# Interface changes in a minibinder against a MoaF-like protein

The target is a MoaF-like domain-containing protein from Vagococcus.

Target sequence: MTDFTGRTAEVLFETGFHFKLEYLSETEMRYTSLMPDTKGTTEVVTITQREITDGIYAVSWVEKAGTTVQHIIDTIKGRVEAFMTWPDSEAYGGHARLYHQGSFTWLDNSDAPMSRQDLVVTFYERFFNQKDISAADDYVSEETYLQHNPGGKDGREACKTGFRYLFEHDLSDAHYDIRHVVTQDDLVGIHSLVKVSTTDVGTAAFDLFRVKDNKIVEHWDVLQPIPHDKSNPREMV

Starting binder sequence: MIFDEDDPAVTREQSEELVREVMEEFDLTEEEARRPLDGLKRAILQSYGYGMGYAKFEAELFEAARKAREKRR

Predicted complex (target, then binder):
Amino acid sequence: MTDFTGRTAEVLFETGFHFKLEYLSETEMRYTSLMPDTKGTTEVVTITQREITDGIYAVSWVEKAGTTVQHIIDTIKGRVEAFMTWPDSEAYGGHARLYHQGSFTWLDNSDAPMSRQDLVVTFYERFFNQKDISAADDYVSEETYLQHNPGGKDGREACKTGFRYLFEHDLSDAHYDIRHVVTQDDLVGIHSLVKVSTTDVGTAAFDLFRVKDNKIVEHWDVLQPIPHDKSNPREMV
Amino acid sequence: MIFDEDDPAVTREQSEELVREVMEEFDLTEEEARRPLDGLKRAILQSYGYGMGYAKFEAELFEAARKAREKRR
């Protein structure tokens, strides 16, 4: 789950609205105007934030002058949607309003937060296809890794040791062709065609990963070998 | 992932030699011999290699190759 705390972003809207946003804690954010006529105007506001779905956040607040703001932030594509209202006695309902969209760009040295989907897919490709065991150091939790495969063991180091050995021996030529990826809450599922050699007809595989605090903490899989002679002409994966 | 020092996993070089051995023993083409080899590697994929050291791997490969030869006719 991505945490905004300690990070700074820039938003530039199609309307010319332009702000620096500093996320100070889970409940506080400072905006600062980057527009020439209001440059440096700033306020610390109390925010409510919630992850709507993987990588997309709702952030809302009220400003001292009575302006209300709702951001919908797509941290994967670097986009923001904003709905604003402010007091205006001549407006319908006593409030003027504006809806606009723009870019959302992180300004600190860290890359944009990875969605849980991107995290798991990146791990999968590096670890299983590139046979880069060190990917586990980057993406799997040192503290917790629950393994449900009946031949596996719990723990990041057991995963690394076991697959290092398999990739050096029986599975050295294995290739994992990702066909579908699904995400639900903290779970990411990868549906793949796995071939242990260039002549292999393949195995339909589904790997399910749980992500907590931006690390993989749990794994299940199911595998169905593709029969050489199958009556159903439809591909299994 | 249980690898016993007394029954270590098959190396790449060992698997290539086993292919040549079953080809000769059962008069199989390379393609015919690699099919059962792929089958064993798929089993290893499913259980992370549990219980499949060299001795069992070799025995099962020879049995699969023997069956493949018998079904060819």

All structures and outcomes here are computed predictions, with no laboratory measurement behind them.

## The N-terminal loop and helix 1

The first variant combines F3M and R12Y, and predicted affinity falls sharply. In the starting binder, Phe3 rests against target Tyr165 and Leu166, while Arg12 of helix 1 forms a salt bridge with target Asp173. The changes remove an aromatic ring and a complementary charge. Either loss could matter, but the variant cannot be placed reliably on the target.

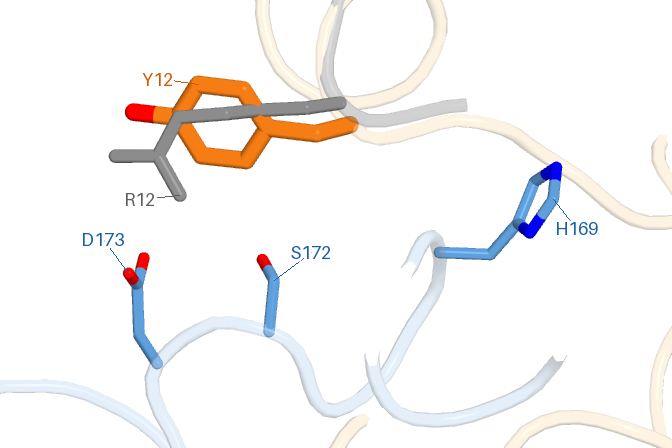
R12Y, laid onto the earlier pose near target His169, Ser172 and Asp173, with the old side chain gray, the new one orange and target residues blue. The close-ups each come from a single predicted structure, whose polar contacts are dashed; only those that persist from model to model count as bonds in the text.

A9E with Q46G is also predicted to weaken binding greatly. Binder Ala9 lies against target Tyr165 and His169, with a backbone hydrogen bond to the tyrosine. Gln46, in helix 2, touches target Leu223 and bonds through its backbone to Asn149. The new pose is uncertain, though glutamate may suit the first site poorly and glycine may loosen the helix.

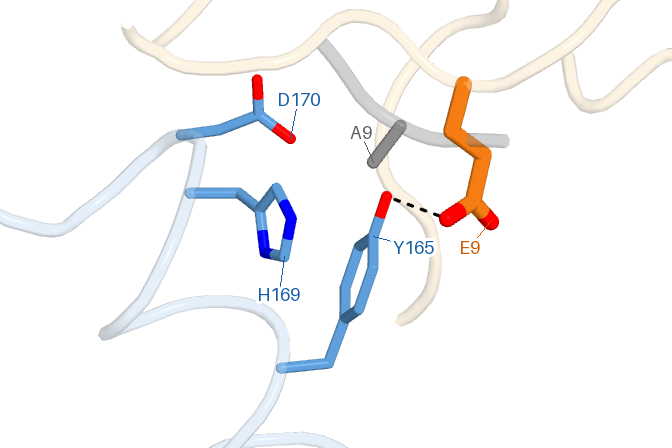
A9E beside target Tyr165, His169 and Asp170.

Predicted affinity is much lower with V10T and F57Y. Binder Val10 only grazes target His169 and Asp170, and Phe57 in helix 3 only grazes Asp170. Both changes introduce a hydroxyl group, but these faint contacts do not explain the result, and no dependable pose emerges.

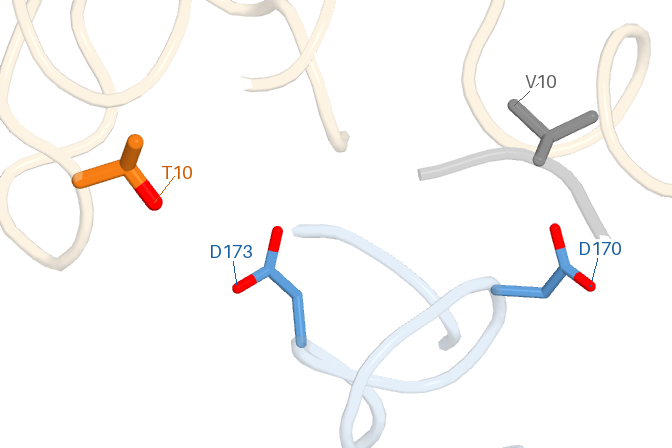
V10T, overlaid on the earlier pose, with target Asp170 and Asp173.

## Helix 2 and the neighbouring loops

Together, A9E, K41N and S47F are expected to reduce affinity severely. Besides again placing an acid at position 9, the variant shortens binder Lys41, which lies against target Val196, and puts a bulky ring in place of Ser47, which brushes target Asn149 and Gly151. With the pose unresolved, no single cause stands out.

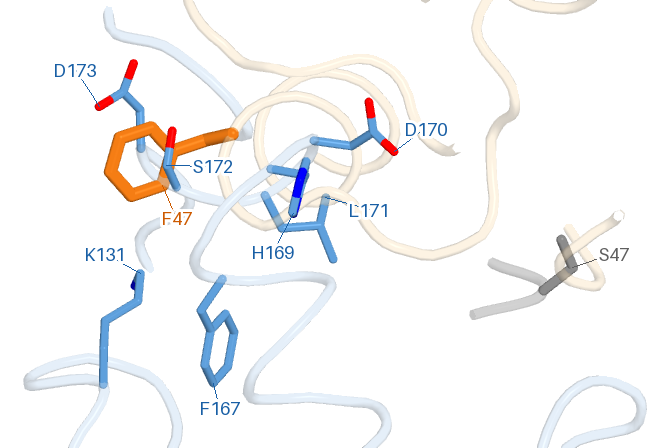
S47F, overlaid on the earlier pose, with target Phe167, His169, Asp170 and Leu171.

With I2S and Y48L, predicted affinity falls. Binder Ile2 hardly reaches target Lys153, whereas Tyr48, just beyond helix 2, sits against target Asn149, Gly151, Gly152 and Phe163 and hydrogen-bonds to Asp221. Leucine cannot make that bond, but the variant's placement is too uncertain to show whether this matters.

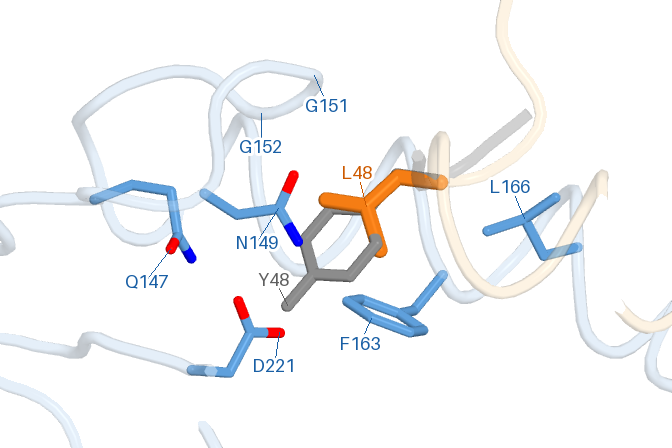
Y48L among target Asn149, Gly151, Phe163 and Asp221.

The combination of R35A, K41L and L45A is predicted to weaken binding. Binder Arg35 hydrogen-bonds to target His228, Lys41 touches Val196, and Leu45 occupies a largely hydrophobic pocket formed by target Leu171, Tyr176, Val194, Thr203 and Leu223. Alanine would probably leave that pocket underfilled, although there is no trustworthy pose to confirm it.

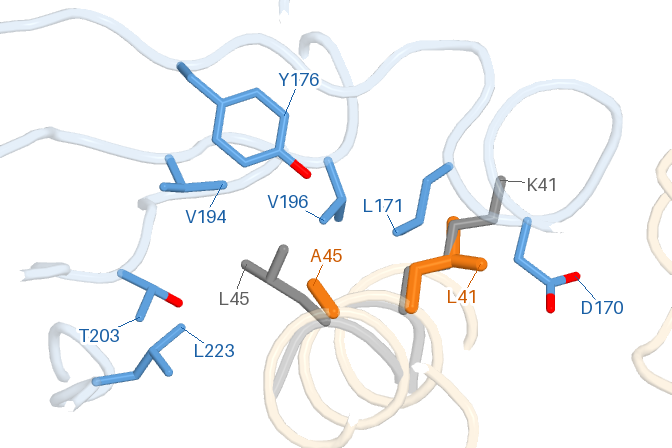
L45A and K41L with target Leu171, Tyr176, Val194, Val196 and Leu223.

F3Y, V10P and E58R together are expected to enhance affinity greatly. Binder Tyr3 keeps a ring against target Tyr165 but no longer touches Leu166. Pro10 is as peripheral as the valine was, and position 58 in helix 3 has no consistent target contact before or after. Elsewhere, binder Arg12 settles against target Ser172 and Asp173, while Arg35 loses its bond to His228. Proline may stiffen the loop, but the contacts do not single out a cause. This variant becomes the current lead, with all three changes carried forward.

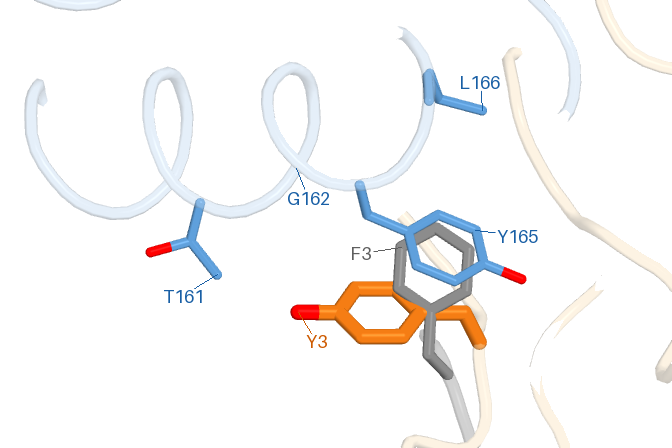
F3Y beside target Thr161, Gly162, Tyr165 and Leu166.

When R42I and I44V are added, predicted affinity drops steeply. Binder Arg42 forms a salt bridge with target Asp200, and isoleucine trades this for packing against Val196 and Thr203. Val44 still touches target Asp170, as Ile44 does. Binder Met1 also loses its hold on target Gly151, Gly162 and Phe163. The missing charge pair is a plausible cause, particularly since binder Asp38 also lies near the negative Asp200.

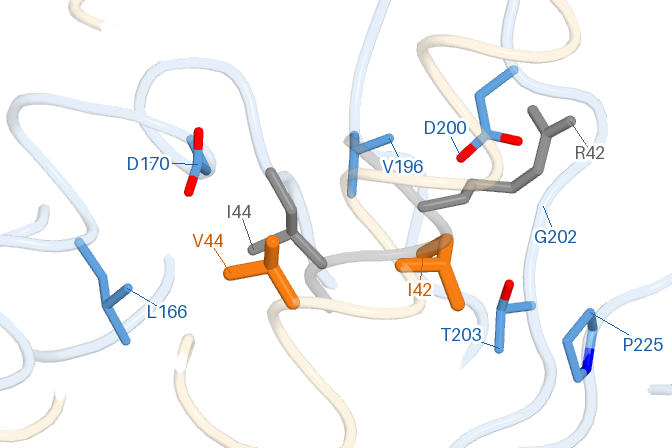
R42I and I44V with target Asp170, Val196, Asp200 and Thr203.

P8F with D38W gives a much lower predicted affinity. Binder Pro8 merely skims target Tyr165 and His169. Asp38, in contrast, hydrogen-bonds to target Ser197, Thr199 and the backbone of Asp200. The variant has no credible pose, but a large indole is unlikely to reproduce the bonds that a compact carboxylate makes with this loop.

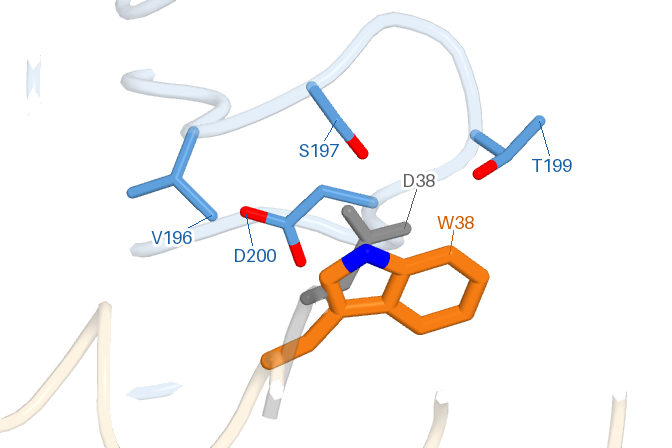
D38W at target Val196, Ser197, Thr199 and Asp200.

A variant carrying T29S, K41L and G49L is predicted to weaken binding substantially. Binder Thr29 makes no lasting target contact, Gly49 lightly touches target Leu166, and Lys41 lies against target Asp170 and Val196. Leucine removes a positive charge near that aspartate and may crowd the loop at position 49. Both explanations are tentative, since the pose is undetermined.

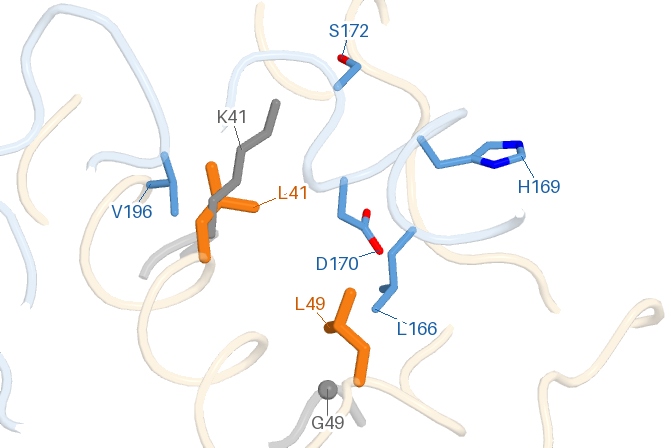
K41L and G49L with target Leu166, Asp170 and Val196.

## Positions 45 to 48 and nearby sites

Q46I with Y48G is expected to enhance affinity. In the current lead, Gln46 rests on target Thr203 and Pro225 and hydrogen-bonds to the threonine. Isoleucine gives up that bond but covers the same residues with a nonpolar side chain. Tyr48, by now lying against target Asn149, Pro150 and Leu223, gives way to a glycine that just brushes Asn149 and Gly151, and binder Leu45 gains contact with Leu223.

Removing the ring may let the helix sit closer, or glycine may favor the turn that follows it. Either would fit the earlier result with leucine at position 48, though the two changes are not separated here. Both are kept in the current lead.

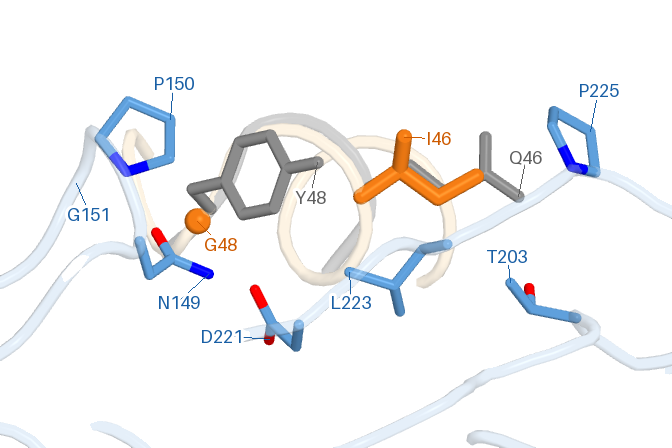
Q46I and Y48G with target Asn149, Pro150, Thr203, Leu223 and Pro225.

Predicted affinity falls a long way with Y3F, A9E and L45V. Binder Phe3 still meets target Tyr165 and adds Thr161. Glu9 hydrogen-bonds to Tyr165 but brings its negative charge close to target Asp170. Val45 retains contact with target Leu171 while losing Val194, Val196 and Leu223. Charge repulsion and an underfilled pocket are both likely contributors, consistent with the earlier variants bearing Glu9 or Ala45.

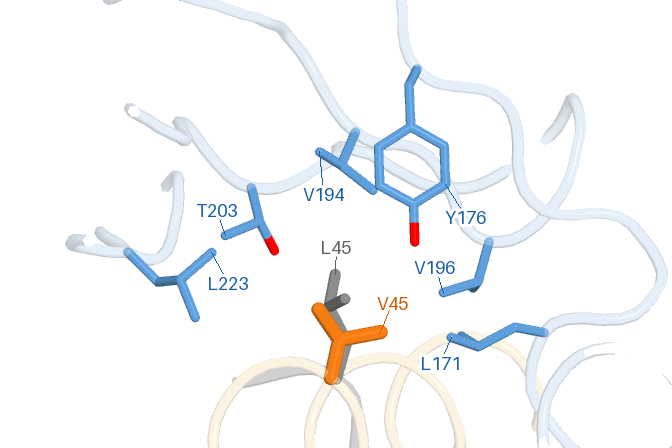
L45V among target Leu171, Tyr176, Val194, Val196 and Leu223.

K41M and G48A are together expected to reduce affinity markedly. Methionine has roughly the reach of binder Lys41, but offers no charge to target Asp170. Alanine adds a methyl group near target Asn149 and Gly151 and restricts the binder's backbone. The modelled placement is unreliable, so either change could be responsible.

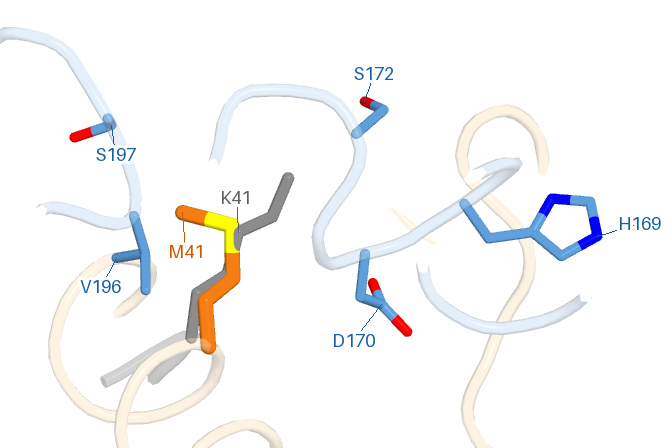
K41M near target His169, Asp170 and Val196.

For D38Y with L45V, predicted affinity is far lower. A ring again replaces the binder carboxylate that bonds to target Ser197 and Thr199, and valine again shortens the side chain reaching toward target Val194 and Leu223. No firm pose results, but the outcome matches the other variants that enlarge position 38 or shrink position 45.

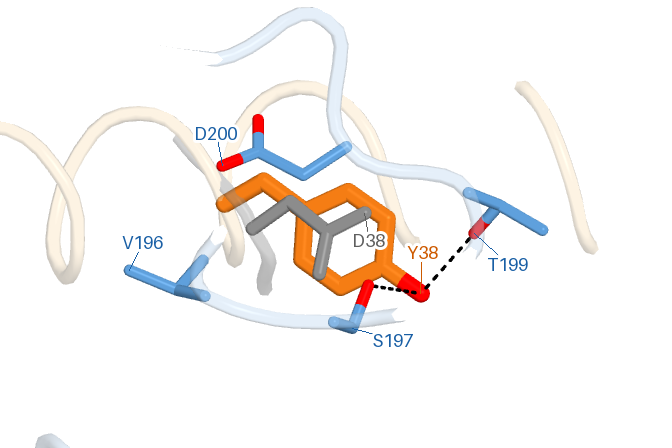
D38Y at target Val196, Ser197, Thr199 and Asp200.

## The binder loops and the helix 2 pocket

P8R, P10M and Y50F are predicted to weaken binding considerably. Binder Arg8 loses the proline's slight contact with target Tyr165 and His169, and Met10 stays marginal. Phe50 lacks the hydroxyl with which Tyr50 bonds to the backbone of target Pro150, and it leaves Gly151 to graze Leu166. Binder Ala9 also loses its backbone bond to Tyr165. Those lost bonds, and a loop made more flexible without its prolines, may account for the decline.

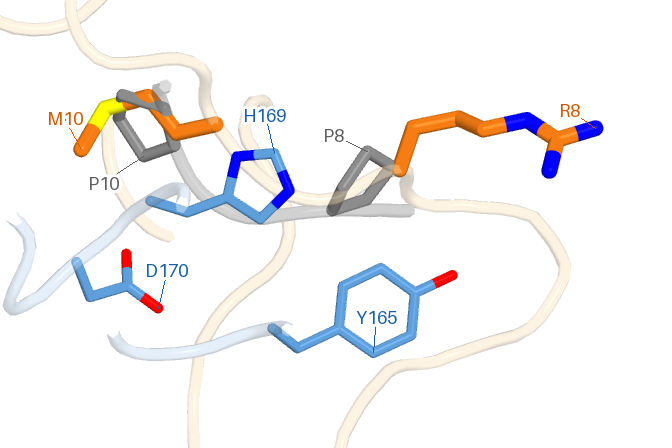
P10M and P8R near target Tyr165, His169 and Asp170.

With Y3E, P10Y and F57K, predicted affinity is again much lower. Binder Tyr10 forms hydrogen bonds with target His169 and Asp170, and Lys57 makes a salt bridge with Asp170. However, Glu3 loses the packing against target Tyr165, and binder Arg12 packs less closely on Asp173. The new polar contacts apparently cannot offset the loss of the ring, the proline or both.

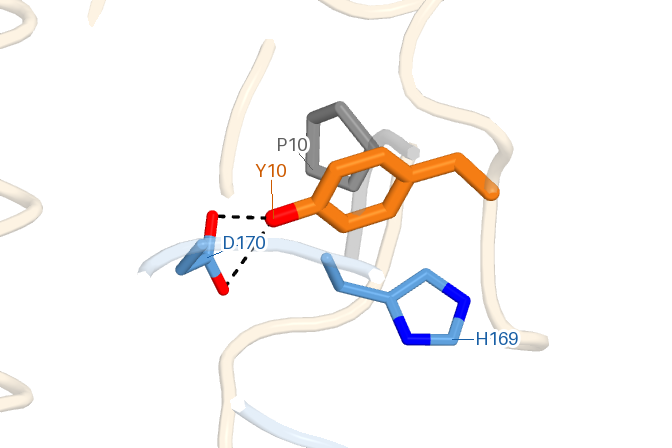
P10Y beside target His169 and Asp170.

Predicted affinity rises with M1S and L45F. Binder Ser1, like the methionine in the current lead, only brushes target Lys153. Phe45 keeps the leucine's contacts with target Leu171, Val194 and Leu223, gives up Val196, and reaches Tyr176 and Thr203. Fuller occupation of the pocket is the likelier explanation and fits the results with alanine and valine, although L45F is never tested alone. Both changes are retained.

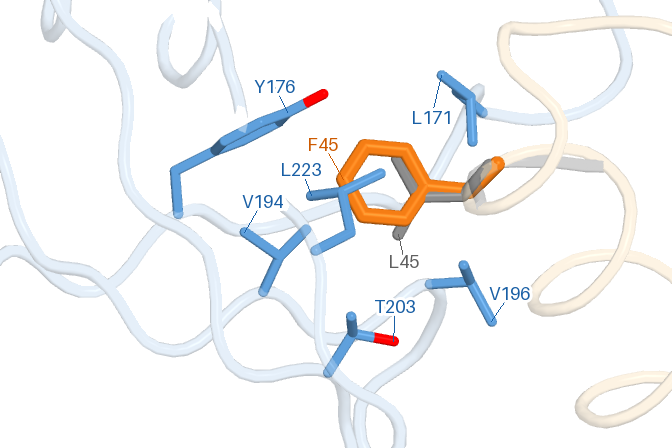
L45F among target Leu171, Tyr176, Val194, Thr203 and Leu223.

## What the target wants from a binder

The best design overall carries M1S, F3Y, V10P, L45F, Q46I, Y48G and E58R. Its interface is modelled with confidence, and its predicted affinity is far higher than that of the starting binder.

Final binder sequence: SIYDEDDPAPTREQSEELVREVMEEFDLTEEEARRPLDGLKRAIFISGGYGMGYAKFRAELFEAARKAREKRR

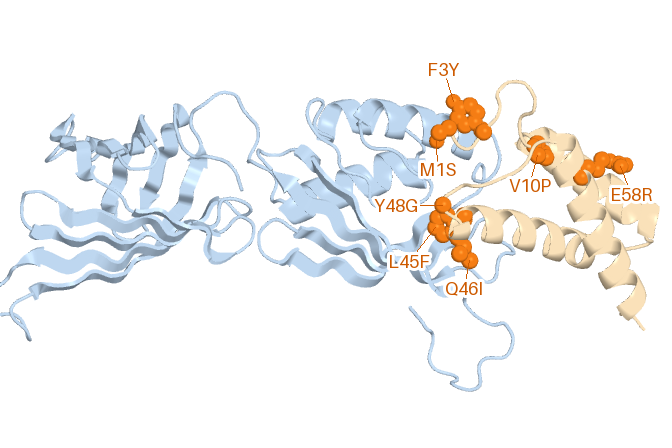
The final complex, with the target pale blue, the binder pale orange and side chains that differ from the start as orange spheres.

Because every variant combines changes, preferences at single positions are inferences. The predictions favor a large hydrophobic side chain at binder position 45, with phenylalanine filling the pocket of target Leu171, Tyr176, Val194, Thr203 and Leu223. Beside it, they favor isoleucine at 46 against target Thr203 and Pro225, together with glycine at 48.

Around this core, they favor keeping specific polar partners: binder Asp38 for target Ser197 and Thr199, Arg42 for Asp200, Arg12 for Asp173, Lys41 near Asp170, and the Tyr50 hydroxyl for the backbone of Pro150. In the binder's N-terminal loop, the preferred pattern is an aromatic ring at 3 against target Tyr165, alanine at 9, and prolines at 8 and 10.

The predictions argue against small side chains at binder position 45, bulky rings at 38, glutamate at 3 or 9, and uncharged replacements at 12, 41 or 42, where the binder faces the target's aspartates.